# Mutating a nanobody against 4a-hydroxytetrahydrobiopterin dehydratase

The target is 4a-hydroxytetrahydrobiopterin dehydratase from Piscirickettsiaceae.

Target sequence: MTLSDNSPWKVKQRPASMEAKFIFDSYEQLRTFLDDVAEQAEALSHHPNVSFGRDYASLVIYSQDGELTDLDYQLAERIEAGFQKVQQG

Starting nanobody, numbered sequentially along the chain: EVQLVESGGGLVQAGGSLGLSCSASGLDFAFYDMGWYRQAPGKQREFVARIGYRGGTNYADTVKGRFTISRDNAKNTVYLQMNSLKPEDTAVYYCSSTLSSLFEYWGQGTLVTVSS

Predicted starting complex, target first:
Amino acid sequence: MTLSDNSPWKVKQRPASMEAKFIFDSYEQLRTFLDDVAEQAEALSHHPNVSFGRDYASLVIYSQDGELTDLDYQLAERIEAGFQKVQQG
Amino acid sequence: EVQLVESGGGLVQAGGSLGLSCSASGLDFAFYDMGWYRQAPGKQREFVARIGYRGGTNYADTVKGRFTISRDNAKNTVYLQMNSLKPEDTAVYYCSSTLSSLFEYWGQGTLVTVSS
């Protein structure tokens, strides 16, 4: 299980987690991204910790098992794909 | 700290009108969807009206045509204009603020009593 090239995700330990920060050009991009995050989280029944400001969102995916699993990487990949979509306009 | 504070509740006769407002603080108001729910004694809380961050509105069938939700982003306030009130509209009315399924906040409620 691996991240894509140039992934925004950073793997952390204690606790096992993946962290990323996403930057946006507008509230509309940010809101569209957050809507997609919610949809992907529901689809996988795996929910990240989310914080945001006017032009950014910071996400943390915590492992539930003490180590990262395929589910964690799947969620991370789907969130990154959602970010790329809003960047394309 | 996010706070939602409802006001405007009271006693009104059937057929009358009442305007509710909900002031928000501690959040970037324009970014959130806003809504009104109500709970009569002994019943489950039910949806009344919702206004999206872009201004789209949605109403429960039981209030459609009688209630109007609106928002003023400059004042961080959402409103519920209630016309043609009926005794069955008697309830505690709660303001809500949501961002998709990620964040959800509730006010403490304001009592509306509609007498015949």

All structures here, and all verdicts on whether a mutation helps, harms or leaves binding alone, come from computation rather than measurement.

## Tyrosine 53 to glutamate, leucine 99 to isoleucine

Computed binding goes down relative to the starting nanobody, which remains the running best. The binder's Tyr53, in CDR2, normally rests against target Arg31, while its Leu99, in CDR3, lies on target Arg31, Leu34 and Phe52. The mutant cannot be placed reliably on the target, and with both mutations made together, neither can be singled out.

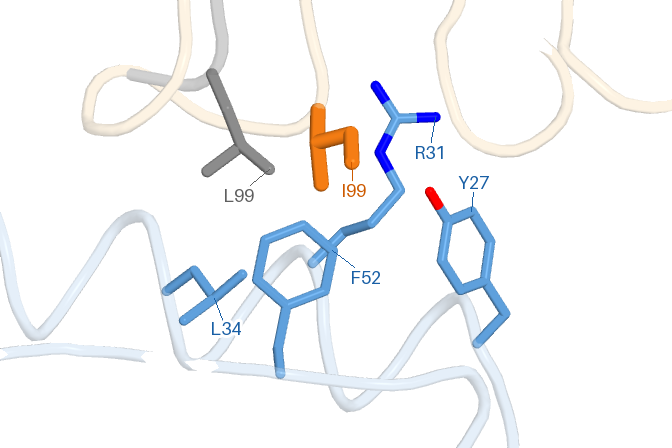
Leucine 99 to isoleucine near target Tyr27, Arg31, Leu34 and Phe52, with the old side chain gray, the new one orange and target residues blue. Only one of the repeated predictions is pictured each time, with dashes for its possible hydrogen bonds; the description keeps to bonds found in a majority of the models.

## Leucine 99 to phenylalanine

This mutant scores below the running best in predicted binding, and its position on the target is uncertain. Phenylalanine is hydrophobic like leucine, but larger and flat. The space among target Arg31, Leu34 and Phe52 may suit a compact, branched side chain better than a ring.

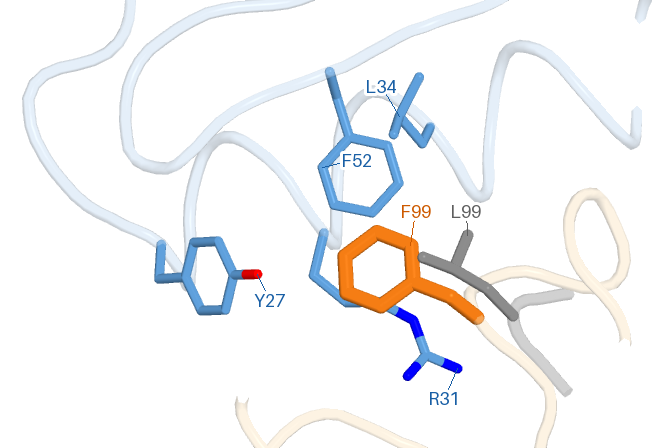
Leucine 99 to phenylalanine, with target Tyr27, Arg31, Leu34 and Phe52.

## Phenylalanine 31 to aspartate

Predicted affinity falls, and no dependable pose emerges. The binder's Phe31, in CDR1, sits against target Tyr27, Leu30 and Phe52, and its backbone hydrogen-bonds to target Arg31. Burying a carboxylate among such nonpolar groups means stripping away its water, a cost that the nearby arginine apparently does not repay.

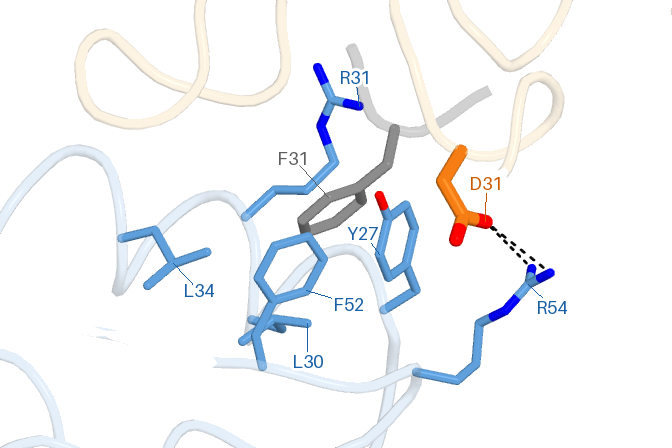
Phenylalanine 31 to aspartate, with target Tyr27, Leu30, Arg31, Leu34, Phe52 and Arg54.

## Tyrosine 32 to arginine, leucine 99 to methionine

The pair is predicted to impair binding severely, leaving no trustworthy model of the complex. The binder's Tyr32, in CDR1, and Leu99 both lean on target Phe52. Exchanging a ring for a charge and a branched chain for a flexible one plausibly disturbs that shared patch, though each mutation's part is unknown.

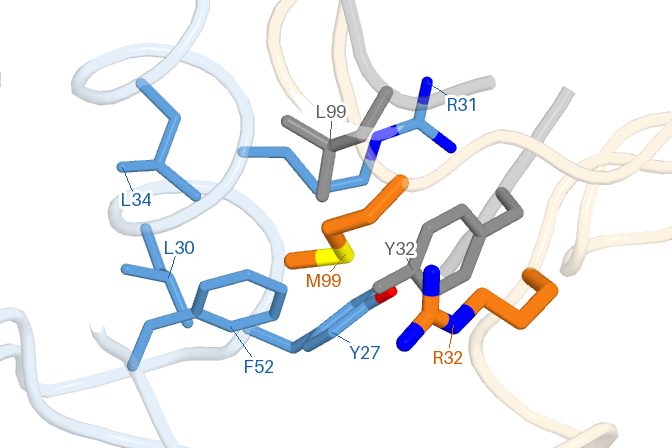
Tyrosine 32 to arginine and leucine 99 to methionine, with target Tyr27, Leu30, Arg31, Leu34 and Phe52.

## Aspartate 28 to isoleucine, arginine 54 to lysine

Computed binding goes up, and both mutations enter the running best. In CDR1, the binder's Asp28 formed a salt bridge with target Arg54, whereas Ile28 nestles against target Gly53 and Arg54. In CDR2, the binder's Lys54 keeps the salt bridge that its arginine made with target Glu28.

Nearby, binder Phe31 gains a backbone hydrogen bond to target Tyr27 and contact with target Arg54, and binder Tyr53 reaches target Tyr27. An exposed salt bridge competes with water, so trading one for nonpolar contact could pay, but the credit belongs to the pair.

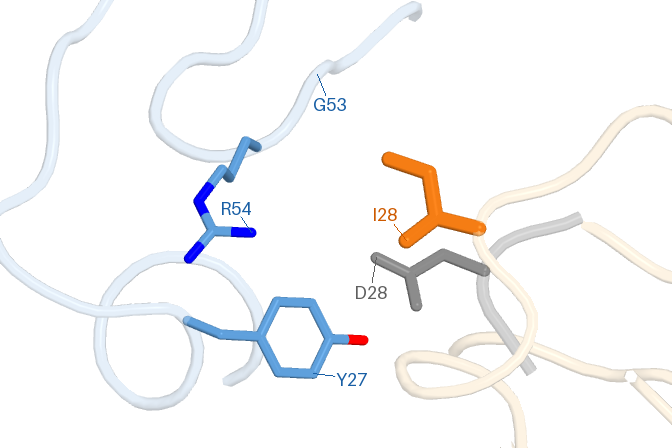
Aspartate 28 to isoleucine, with target Tyr27, Gly53 and Arg54.

## Tyrosine 32 to aspartate

Predicted binding is sharply reduced, and the mutant finds no convincing placement. The binder's Tyr32 meets target Phe52 with a broad aromatic surface. Short, charged aspartate probably cannot cover that ring, and this time no second mutation clouds the result.

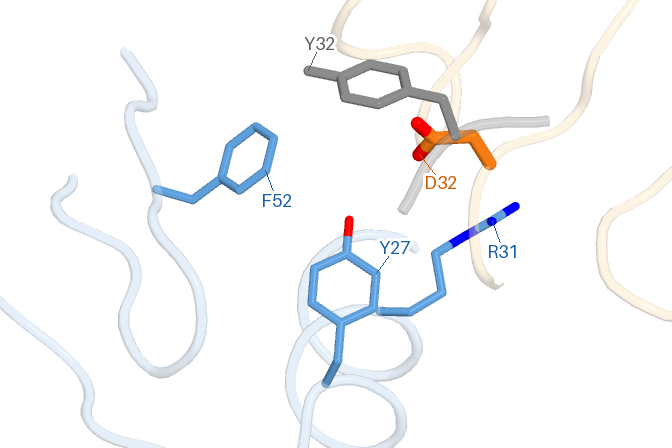
Tyrosine 32 to aspartate, with target Tyr27, Arg31 and Phe52.

## Phenylalanine 31 to isoleucine, aspartate 33 to glutamate

Together these lower predicted affinity. Binder Ile31 still touches target Tyr27 and Phe52 and keeps the backbone hydrogen bond to target Arg31, but loses the one to Tyr27 and the contact with target Arg54. Binder Ile28 spreads onto target Tyr27 and Phe52, while binder Tyr53 leaves Tyr27.

The binder's Asp33, in CDR1, had a salt bridge with target Arg31, yet Glu33 holds no lasting contact. Its extra methylene may put the charge out of position, although this mutant cannot separate the two mutations.

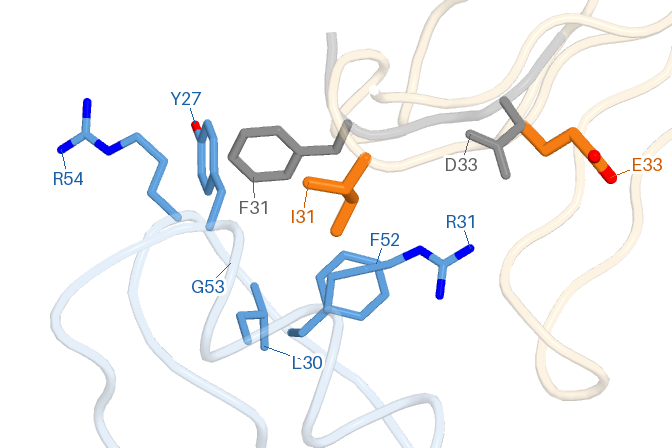
Phenylalanine 31 to isoleucine and aspartate 33 to glutamate, with target Tyr27, Leu30, Arg31, Phe52, Gly53 and Arg54.

## Serine 100 to glycine

Computed binding goes down. The binder's Ser100, in CDR3, rests on target Asp35 and hydrogen-bonds to it, while glycine only grazes target Arg31 and Asp35. A new hydrogen bond from binder Tyr53 to target Glu28 does not make up the difference. The lost hydroxyl probably matters, and glycine may also loosen the loop.

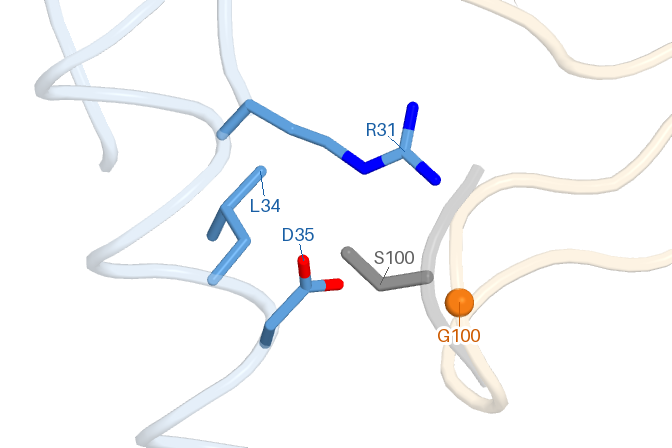
Serine 100 to glycine, with target Arg31, Leu34 and Asp35.

## Tyrosine 53 to leucine

This mutation is predicted to impair binding. The binder's Tyr53 spans target Tyr27 and Arg31, but leucine reaches only Arg31. Binder Phe31 picks up target Leu30 and loses its backbone hydrogen bond to target Tyr27. Hydrophobicity alone seems insufficient at position 53, where a large flat ring can lie along the arginine.

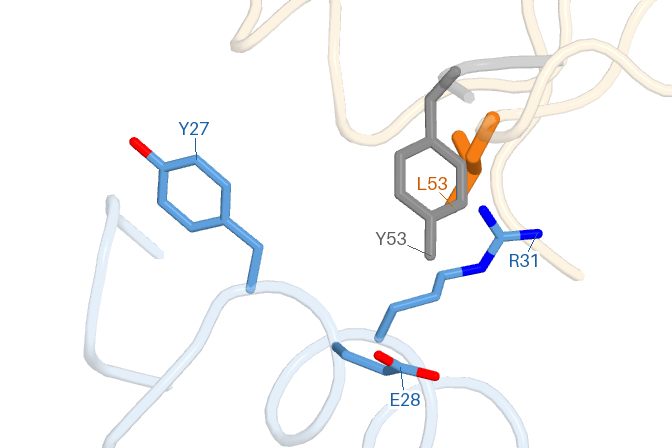
Tyrosine 53 to leucine, with target Tyr27, Glu28 and Arg31.

## Leucine 99 to isoleucine

Predicted affinity rises substantially, and Ile99 joins the running best. It touches target Arg31, Leu34 and Phe52 just as leucine did, so the contacts do not explain the gain. Branching closer to the backbone might improve the fit or steady CDR3.

The same mutation fared poorly alongside tyrosine 53 to glutamate. That now points to the glutamate as the liability, although the binder has since changed at positions 28 and 54.

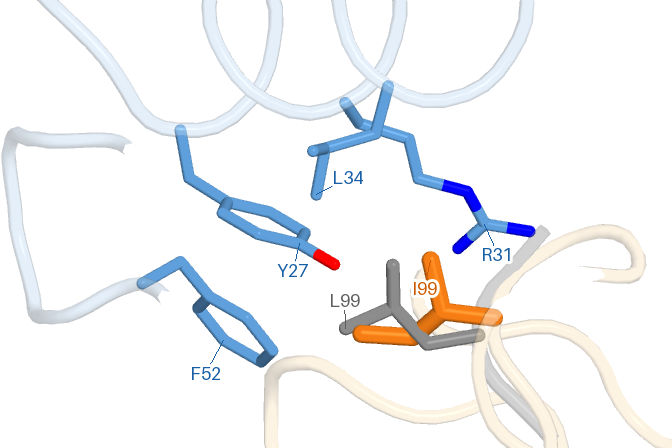
Leucine 99 to isoleucine, with target Tyr27, Arg31, Leu34 and Phe52.

## Aspartate 33 to tyrosine, isoleucine 99 to serine

Computed binding drops steeply, and the model settles on no clear arrangement. Binder Tyr33 lacks the charge for a salt bridge with target Arg31, and binder Ser99 is small and polar where isoleucine covered target Leu34 and Phe52. Either loss could be responsible, or both.

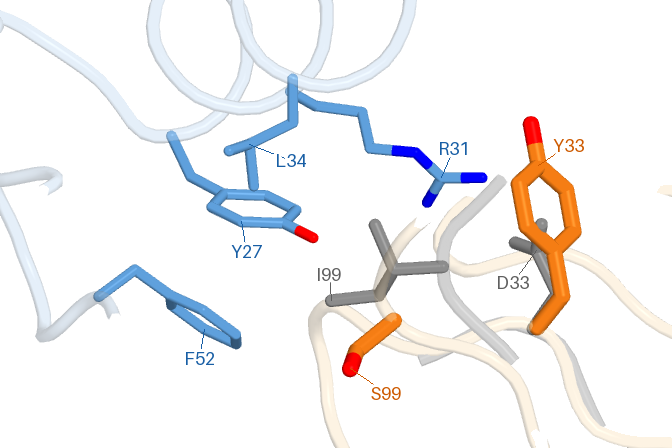
Aspartate 33 to tyrosine and isoleucine 99 to serine, laid onto the earlier design's pose, with target Tyr27, Arg31, Leu34 and Phe52.

## Leucine 102 to tyrosine

The mutant scores below the running best in predicted binding. The binder's Leu102, in CDR3, lies against Leu34 and Ala38 on a target helix. Tyrosine leaves Leu34, touches target Val37, Ala38 and Val50, and hydrogen-bonds to target His47. Binder Ser100 also gains contact with target Leu34 and a hydrogen bond to the backbone of target Asp35.

However, binder Tyr32 comes off target Phe52, and binder Ile99 off Leu34. The larger ring seems to win contacts at the edge by disturbing more valuable ones at the center.

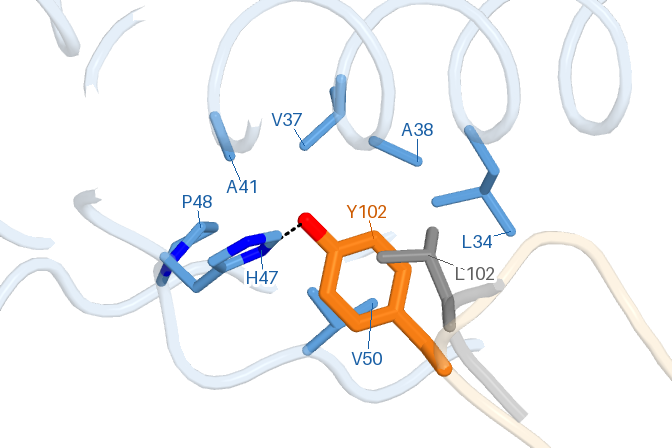
Leucine 102 to tyrosine, with target Leu34, Val37, Ala38, Ala41, His47, Pro48 and Val50.

## Tyrosine 53 to asparagine

Predicted binding is greatly reduced. Binder Asn53 hydrogen-bonds to target Arg31 but gives up tyrosine's close fit against that residue and target Tyr27. A small amide's hydrogen bond, which water could equally supply, appears a poor exchange for the ring's surface.

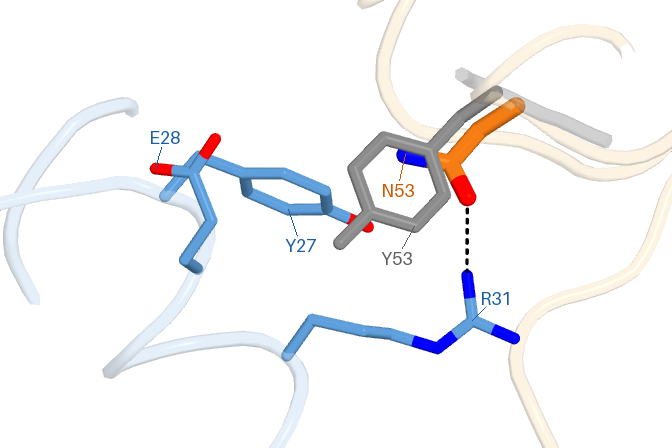
Tyrosine 53 to asparagine, with target Tyr27, Glu28 and Arg31.

## Leucine 102 to glutamate

Predicted affinity falls a long way, with no credible pose remaining. The binder's Leu102 faces target Leu34 and Ala38, whose side chains offer a carboxylate no partner. Putting a charge on this greasy stretch of helix is probably costly, and target Asp35 nearby may add repulsion.

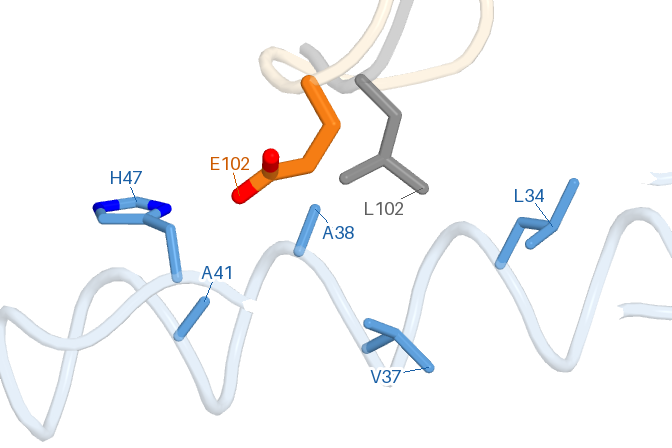
Leucine 102 to glutamate, with target Leu34, Val37, Ala38, Ala41 and His47.

## Tyrosine 53 to histidine

Computed binding goes down, though binder His53 keeps contact with target Tyr27 and Arg31 and adds a hydrogen bond to Arg31. The contacts alone do not account for the decline. Histidine's smaller, more polar ring may simply cover the arginine less well, in keeping with the other replacements here.

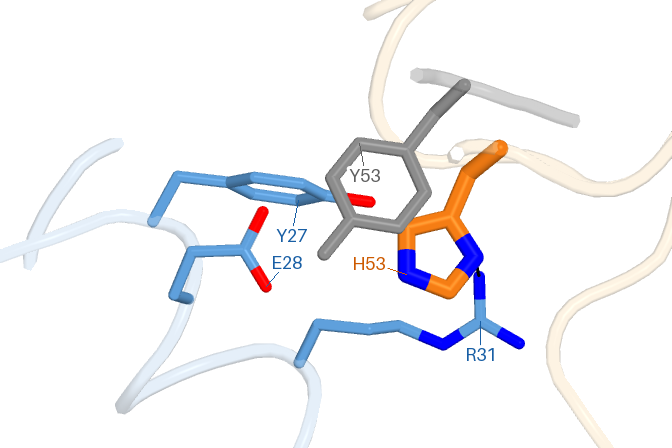
Tyrosine 53 to histidine, with target Tyr27, Glu28 and Arg31.

## Leucine 102 to serine, phenylalanine 103 to alanine

These mutations are predicted to impair binding heavily, and the binder's placement becomes unreliable. In CDR3, Leu102 covers target Leu34 and Ala38, while Phe103 covers Val50 and Phe52 on a target strand. Shrinking both probably removes much of the loop's hydrophobic grip, but their separate contributions cannot be read.

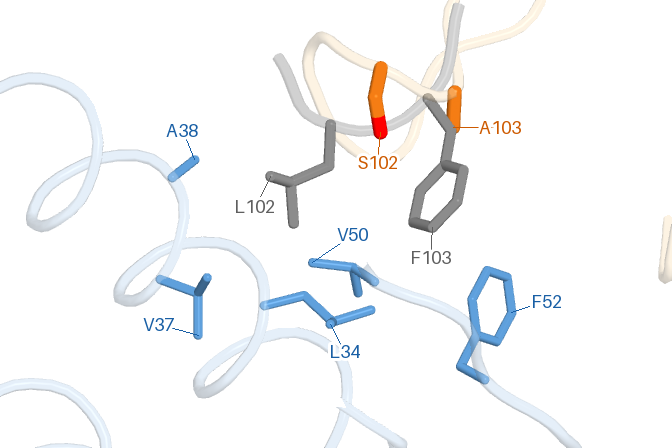
Leucine 102 to serine and phenylalanine 103 to alanine, laid onto the earlier design's pose, with target Leu34, Val37, Ala38, Val50 and Phe52.

## Tyrosine 32 to glutamate

This mutant scores far below the running best in predicted binding. Binder Glu32 abandons target Phe52 and merely brushes target Arg31. The losses spread: binder Phe31 leaves target Phe52, binder Tyr53 leaves target Tyr27, and binder Ile99 leaves target Arg31.

New contacts from binder Ile28 to target Tyr27 and binder Phe31 to target Glu28 do not compensate, nor does a hydrogen bond from binder Ser100 to target Arg31. Taken with the aspartate result, this suggests that Tyr32 helps hold its neighbors in place.

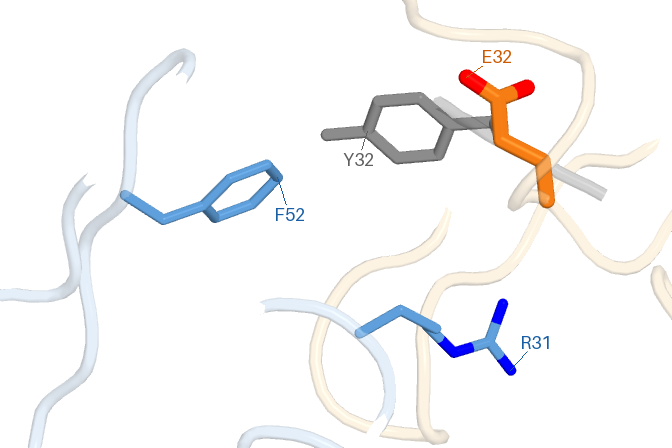
Tyrosine 32 to glutamate, with target Arg31 and Phe52.

## Phenylalanine 31 to valine

Predicted binding is improved, and Val31 is carried into the running best. It keeps contact with target Tyr27 and Phe52, lets go of target Arg54, and makes its backbone hydrogen bond to target Arg31 in place of Tyr27. Binder Tyr53 loses target Tyr27, but binder Ile28 now reaches Tyr27 and Phe52, and binder Ala30 also meets Tyr27.

A smaller nonpolar residue may let CDR1 settle closer. Isoleucine gave similar contacts, which hints that aspartate 33 to glutamate caused that earlier decline, though isoleucine was never tested alone.

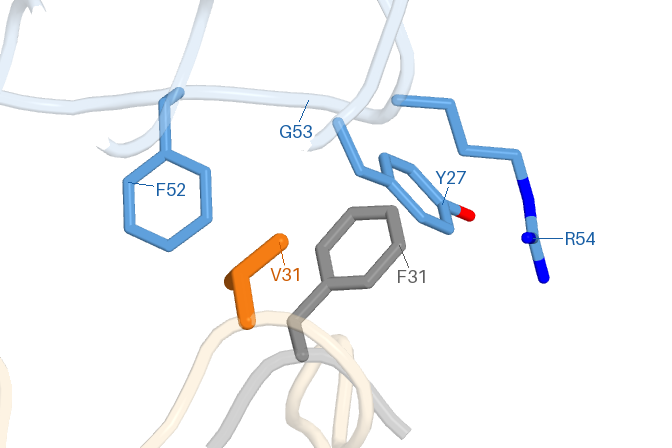
Phenylalanine 31 to valine, with target Tyr27, Phe52, Gly53 and Arg54.

## What this target wants from a binder

The overall best design combines aspartate 28 to isoleucine, phenylalanine 31 to valine, arginine 54 to lysine and leucine 99 to isoleucine. Its predicted binding is far above that of the starting nanobody, and its interface is modelled with confidence.

Final sequence: EVQLVESGGGLVQAGGSLGLSCSASGLIFAVYDMGWYRQAPGKQREFVARIGYKGGTNYADTVKGRFTISRDNAKNTVYLQMNSLKPEDTAVYYCSSTISSLFEYWGQGTLVTVSS

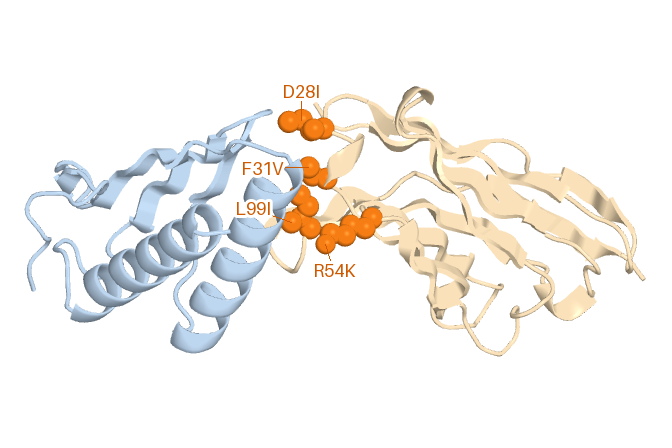
The whole final complex, with the target pale blue, the binder pale orange and side chains that differ from the start as orange spheres.

The predictions favor close nonpolar coverage of target Phe52 and its surroundings, including Tyr27, Leu34, Val37, Ala38 and Val50. Binder Ile28, Val31, Tyr32, Ile99 and Phe103 all converge on Phe52, while Leu102 covers the adjacent helix. Compact, branched side chains are preferred at binder positions 31, 99 and 102, and tyrosine at 32. The support for Ile28 and Phe103 comes only from paired mutations.

Around this patch, the predictions favor well-placed partners for the target's charges. Target Arg31 takes a salt bridge from binder Asp33 and contact from the ring of Tyr53, which outperforms every replacement tried. Target Asp35 takes the small hydroxyl of binder Ser100, and target Glu28 a positive charge at binder position 54.

They disfavor acidic residues at binder positions 31, 32 and 102, bulky rings at 99 and 102, and smaller side chains at 53 and 100. Above all, they argue against gaining a hydrogen bond at the expense of the snug fit around target Phe52, Leu34 and Arg31.